# Design review: a minibinder for AlgB

The target is the alginate biosynthesis transcriptional regulatory protein AlgB from Desulfovibrionaceae, possibly a single domain of it.

Target sequence: MAEPVVLVIDDEPQLRSNLRDCFEDYGFTVLTAICAEDALEMLLREKVDACTVDIRLPGMTGNEFIAKASRMRPQLKFVIYTGSWNYEIPGDLANAGVTPEEIFNKPCEDPEIIARTIERLIARGAAAPRH

Starting binder: GALVEEIISRARRFLGRMEAAAEDEEDLRKYPEFLRQFDELVAQYRSGELTPEESFEKLQQLWIPMTFFYFKKQKALRRARQ

All structures and binding outcomes here are computational predictions, not experimental measurements.

## Step 1: R10M, P65F and K75A

According to the prediction, R10M, P65F and K75A make the binder worse at holding the target. In the starting design, binder R10 lies against target W85, hydrogen-bonds to the P107 backbone and forms a salt bridge with E109. Binder K75 pairs with target D21, while P65 only grazes target Q14. Methionine and alanine cannot keep those charge pairs, but the variant has no reliable pose to confirm a cause. The starting binder remains the working design.

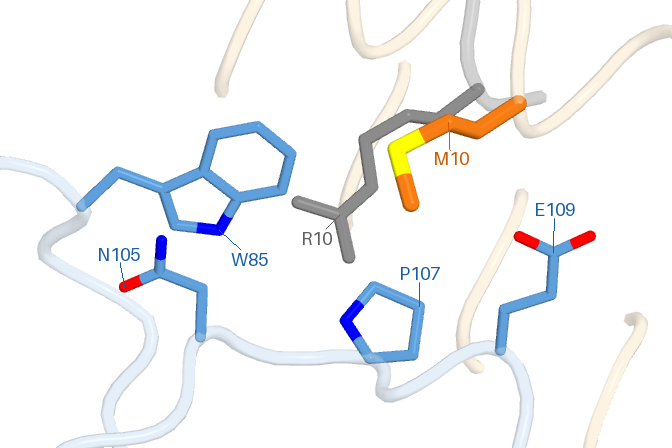
R10M near target W85, P107 and E109, with the old side chain gray, the new one orange and target residues blue. These views use one predicted model apiece and draw its polar contacts as dashes; a bond that most other predictions lack is treated as absent in the text.

## Step 2: E6Y, R10L and I64V

If E6Y, R10L and I64V are applied, predicted binding falls sharply. Binder E6 rests on target W85, and I64 on target E12, Q14 and L15. Valine offers less packing surface, and leucine lacks R10's polar chemistry. The model cannot place this variant with confidence, and no mutation can be singled out.

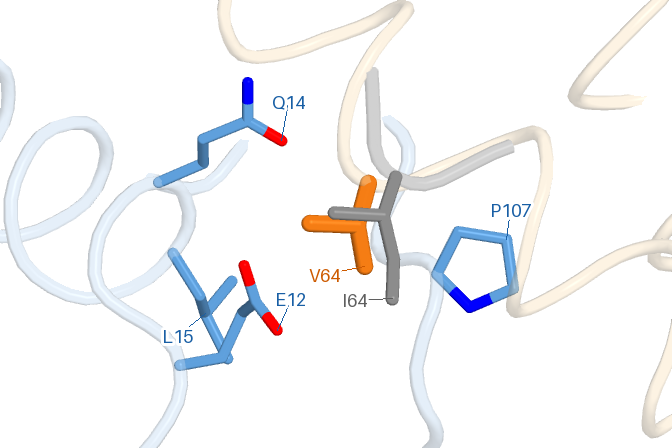
I64V near target E12, Q14, L15 and P107.

## Step 3: Q60D

Bottom line on Q60D: much poorer predicted binding. Binder Q60 hydrogen-bonds to the backbone of target G83 and K106. Aspartate is shorter, charged and unable to donate a hydrogen bond, so it probably cannot replace the amide, though no dependable pose shows this.

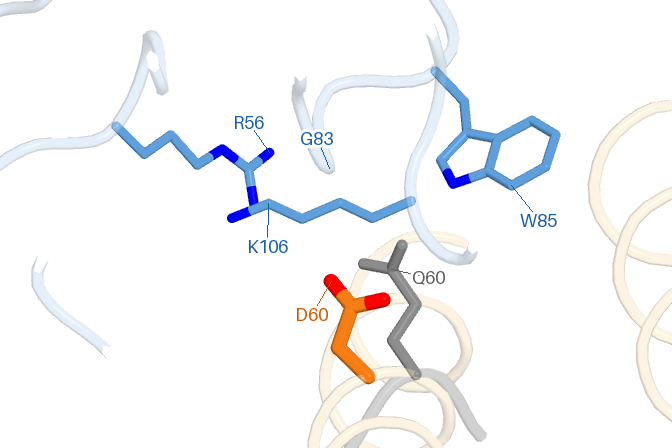
Q60D near target R56, G83, W85 and K106.

## Step 4: E57W

The prediction has E57W making the binder worse at holding the target. Binder E57 has no steady contact, whereas tryptophan lies against target R56, G83 and S84. Binder F56 and Q60 also gain packing, on target S84 and K106 respectively. These added contacts do not explain the loss.

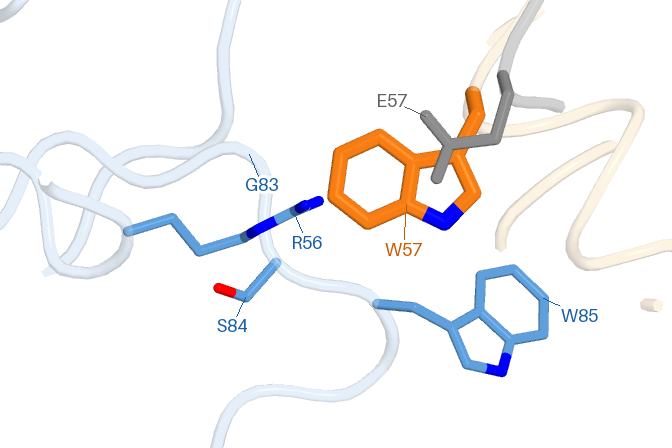
E57W near target R56, G83, S84 and W85.

## Step 5: F14V, P65N and T67E

With F14V, P65N and T67E applied, binding is expected to drop steeply. Binder F14 rests against target E109, and T67 against P107. Valine shortens the reach at 14, and glutamate at 67 brings negative charge toward an acidic loop. Either could matter, as could P65N, but the variant's pose is uncertain.

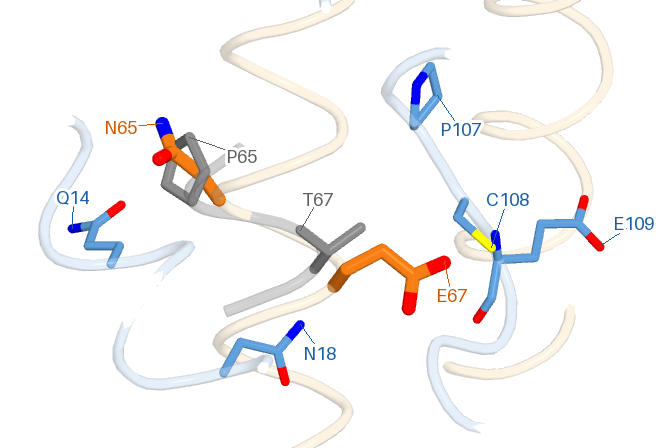
T67E and P65N near target Q14, N18, P107 and E109.

## Step 6: L3I, F56K and K72Y

Bottom line on L3I, F56K and K72Y: poorer predicted binding. Binder L3 and F56 both contact target W85, and K72 hydrogen-bonds to target S17 and pairs with D21. The mutations remove an aromatic partner for W85 and a positive charge beside D21. With no trustworthy pose, these are only possible causes.

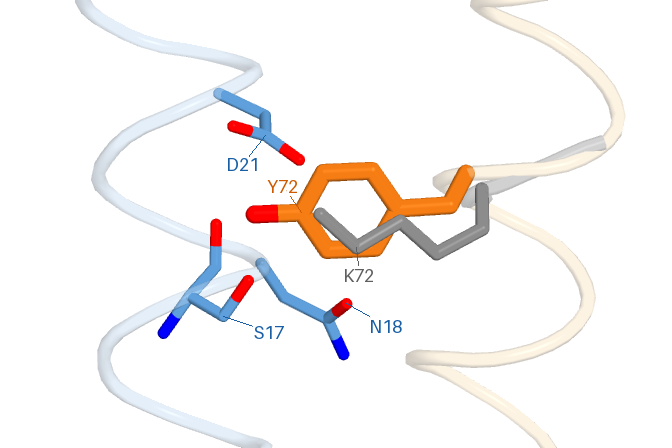
K72Y near target S17, N18 and D21, with the variant laid onto the earlier design's pose.

## Step 7: L3Y, E6M and R79D

According to the prediction, L3Y, E6M and R79D loosen the binder's hold. Binder Y3 keeps target W85 and trades N86 for a hydrogen bond to N105, while M6 leaves W85 and only brushes N105. Position 79 has no steady contact before or after. Binder E57 gains a salt bridge to target R56, but K75 loses its bridge to D21, perhaps because D79 competes for the lysine one turn away.

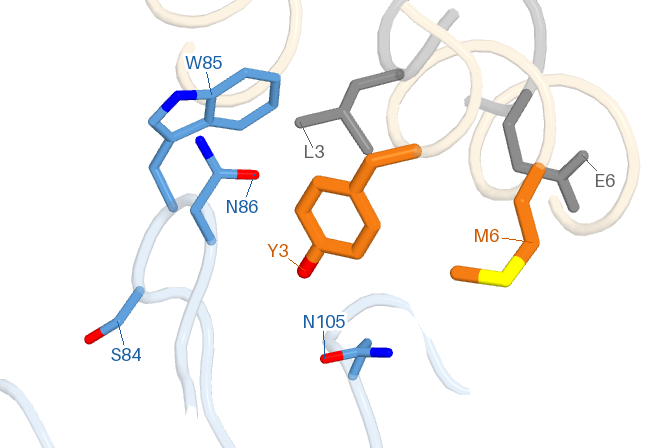
L3Y and E6M near target S84, W85, N86 and N105.

## Step 8: F71L, K72M and K75L

If F71L, K72M and K75L are applied, computed binding goes down. Binder F71 lies against target E109 and P111, and both lysines pair with target D21. Uncharged replacements would leave that aspartate without its partners, a plausible cost, although no reliable pose emerges and the smaller side chain at 71 may contribute.

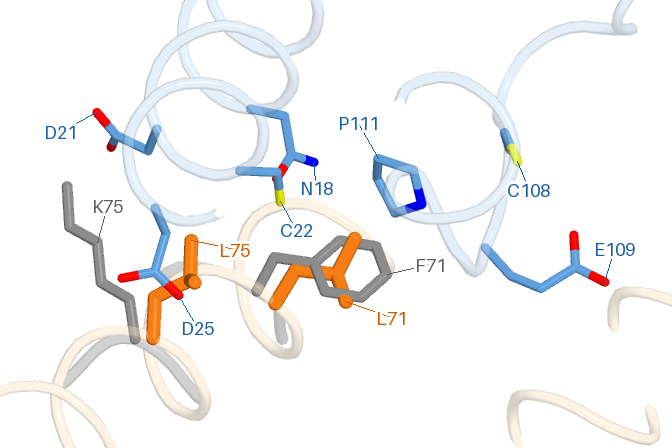
F71L and K75L near target N18, D21, D25, E109 and P111.

## Step 9: F14L

Bottom line on F14L: weaker predicted binding. Leucine loses the ring's contact with target E109. Binder R10's salt bridge to E109 and R17's hydrogen bond to its backbone also disappear, while R13 picks up a bridge. The ring appears to support the surrounding polar contacts.

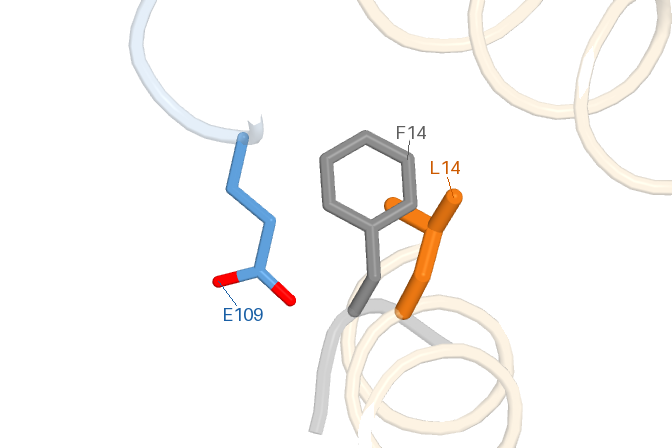
F14L beside target E109.

## Step 10: K75R

According to the prediction, K75R makes the binder better at holding the target. Arginine keeps lysine's packing and salt bridge with target D21 and also pairs with D25. Its longer reach and broad charged group probably let it span these acids, which sit a helical turn apart. The K75R variant becomes the working design.

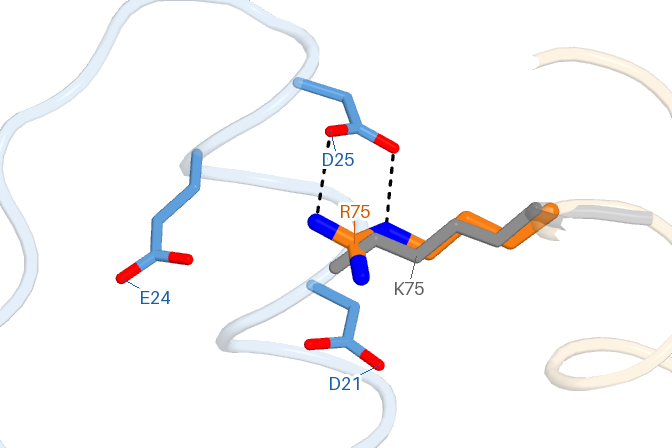
K75R near target D21, E24 and D25.

## Step 11: F68N

If F68N is applied, predicted binding goes down. Both the old and new binder side chains lie against target Q14, so the contacts alone do not explain the result. The small, polar asparagine may cover that surface less well than a ring.

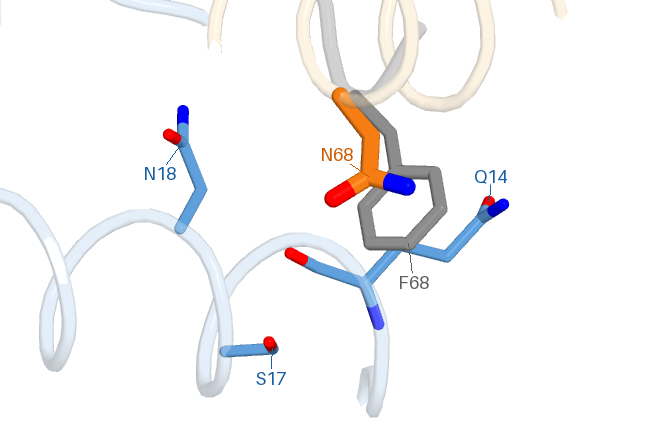
F68N near target Q14, S17 and N18.

## Step 12: A43E, K58R and W63F

Bottom line on A43E, K58R and W63F: greatly improved predicted binding. Binder positions 43 and 58 have no steady target contact before or after, and F63 rests on target P107 and E109 as tryptophan did. Around target W85, binder E6 and I7 gain contact while V4, P52 and E53 lose it, and L3 meets target N86.

The smaller ring may seat the binder better, or the other mutations may stabilize its helices, but nothing isolates their effects. All three join K75R in the working design.

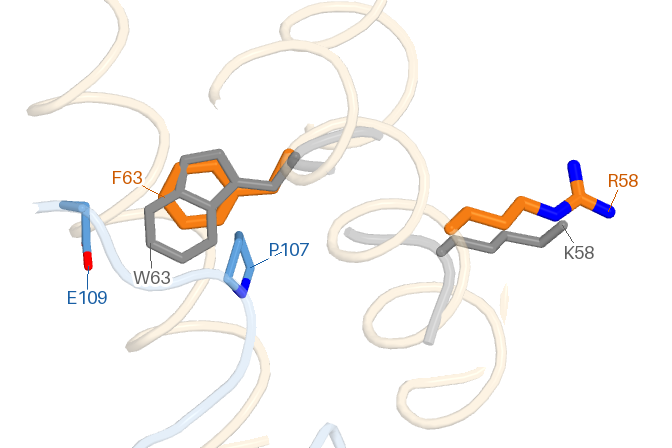
W63F and K58R, with target P107 and E109.

## Step 13: R10M

The prediction has R10M making the binder far worse at holding the target. Methionine only skims target P107 and E109, giving up the backbone hydrogen bond, the salt bridge and the contact with W85. Binder F14 also leaves E109, although R13 pairs with it. Tested alone, the mutation suggests that a long nonpolar chain cannot replace arginine's charged end.

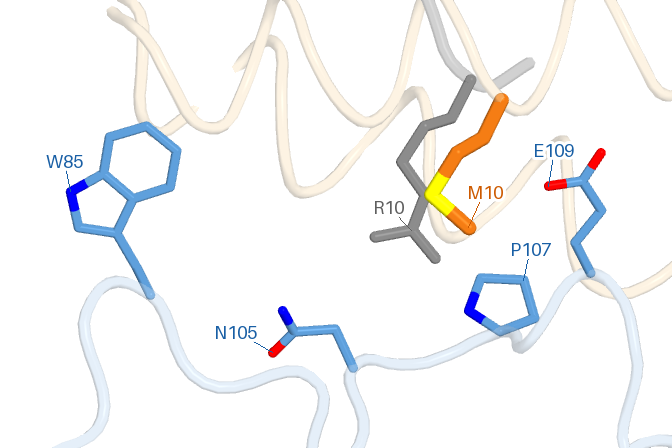
R10M near target W85, N105, P107 and E109.

## Step 14: F56N, F68D and F71I

If F56N, F68D and F71I are applied, binding is expected to fall heavily. Binder N56 loses target W85, D68 adds a hydrogen bond to target Q14, and I71 keeps N18 and P111 but loses E109. Binder R10 and R17 also let go of E109, with R10 reaching the N105 backbone. Removing these rings together seems to disturb the interface more than the new contacts can offset.

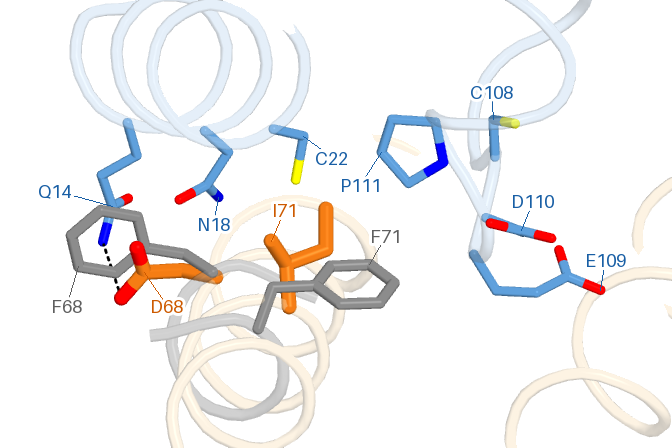
F71I and F68D near target Q14, N18, E109 and P111.

## Step 15: Q60S, I64H and R75N

Bottom line on Q60S, I64H and R75N: much weaker predicted binding. Serine is probably too short for Q60's bonds to the target backbone, histidine puts a polar ring by target L15 and P107, and asparagine cannot form salt bridges to D21 and D25. The pose is unresolved, as is each mutation's share of the loss.

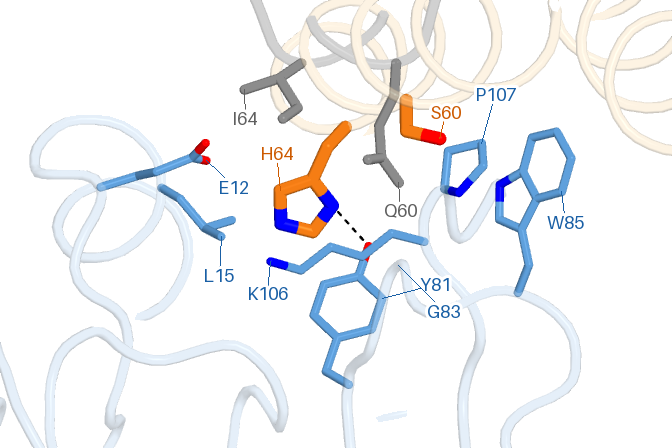
I64H and Q60S near target L15, G83, K106 and P107.

## Step 16: F63P

According to the prediction, F63P greatly weakens the binder's hold. Proline removes the ring that rests on target P107 and E109, and it is likely to distort the binder's third helix. Without a credible pose, lost packing and a damaged helix cannot be told apart.

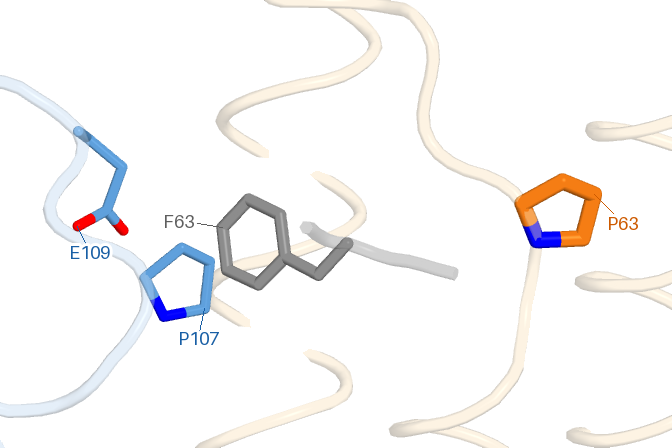
F63P near target P107 and E109, with the variant laid onto the earlier design's pose.

## Step 17: R10K

If R10K is applied, computed binding goes down. Lysine still touches target E109 but loses the salt bridge, the P107 hydrogen bond and the W85 contact. Binder R13 pairs with E109 instead, and Q60 loses its bond to the target G83 backbone. Taken with R10M, this suggests the site needs arginine's flat, hydrogen-bonding group as well as its charge.

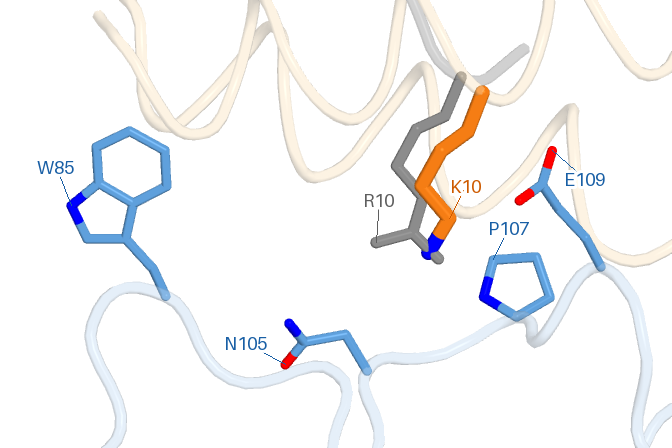
R10K near target W85, N105, P107 and E109.

## Step 18: F68Y

Bottom line on F68Y: predicted binding essentially unaffected. Tyrosine lies against target Q14 as phenylalanine does, consistent with a ring being what matters. Target W85 exchanges binder E6, I7 and R10 for V4, P52 and E53, so such a shift alone need not signal a change in strength. The working design keeps F68.

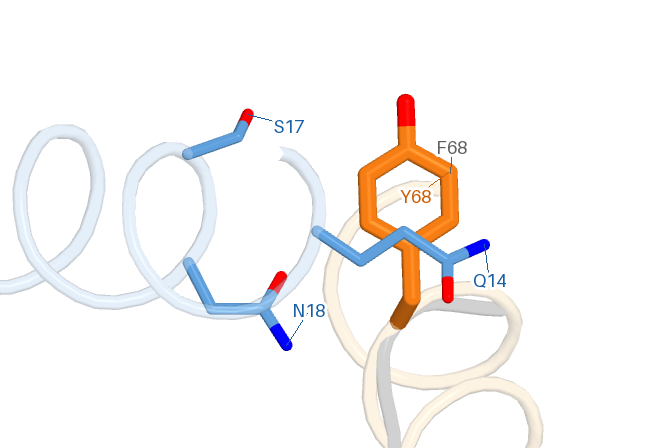
F68Y near target Q14, S17 and N18.

## The final design

The best design comes from step 12 and carries A43E, K58R, W63F and K75R. Its interface is modelled with confidence, and it is predicted to bind far better than the starting binder.

Final binder: GALVEEIISRARRFLGRMEAAAEDEEDLRKYPEFLRQFDELVEQYRSGELTPEESFERLQQLFIPMTFFYFKKQRALRRARQ

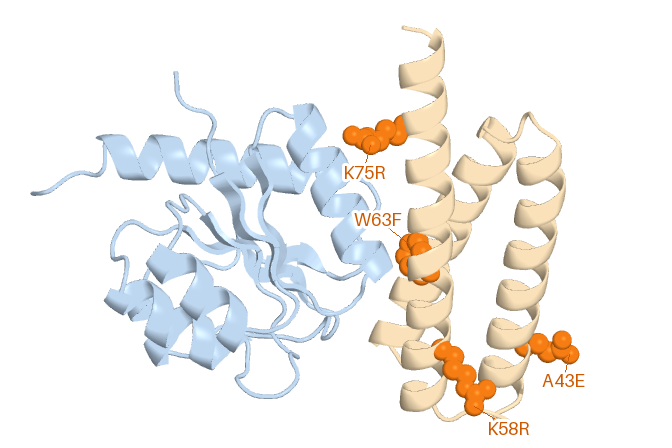
The final complex, with the target pale blue, the binder pale orange and side chains that differ from the start as orange spheres.

## What the target wants

At the target loop containing P107 and E109, the predictions favor arginine at binder position 10 and phenylalanine at 14. The best design adds F63, T67 and F71 there, though F63's advantage over tryptophan is not isolated. Glutamine is favored at 60, where it reaches the backbone of target G83 and K106.

Binder E6, I7 and F56 cover target W85, and I64 meets target L15 and P107, but evidence for these positions comes only from combined mutations. At 68, beside target Q14, the predictions favor a ring, either phenylalanine or tyrosine.

The acidic target helix appears to suit positive charge. Arginine is favored over lysine at binder position 75, spanning D21 and D25. In the final model, binder K72 also pairs with D21, and R78 and R79 with D25.

The predictions argue against methionine or lysine at binder position 10, leucine at 14, tryptophan at 57, aspartate at 60, proline at 63 and asparagine at 68. They also discourage removing several interface rings or positive charges at once.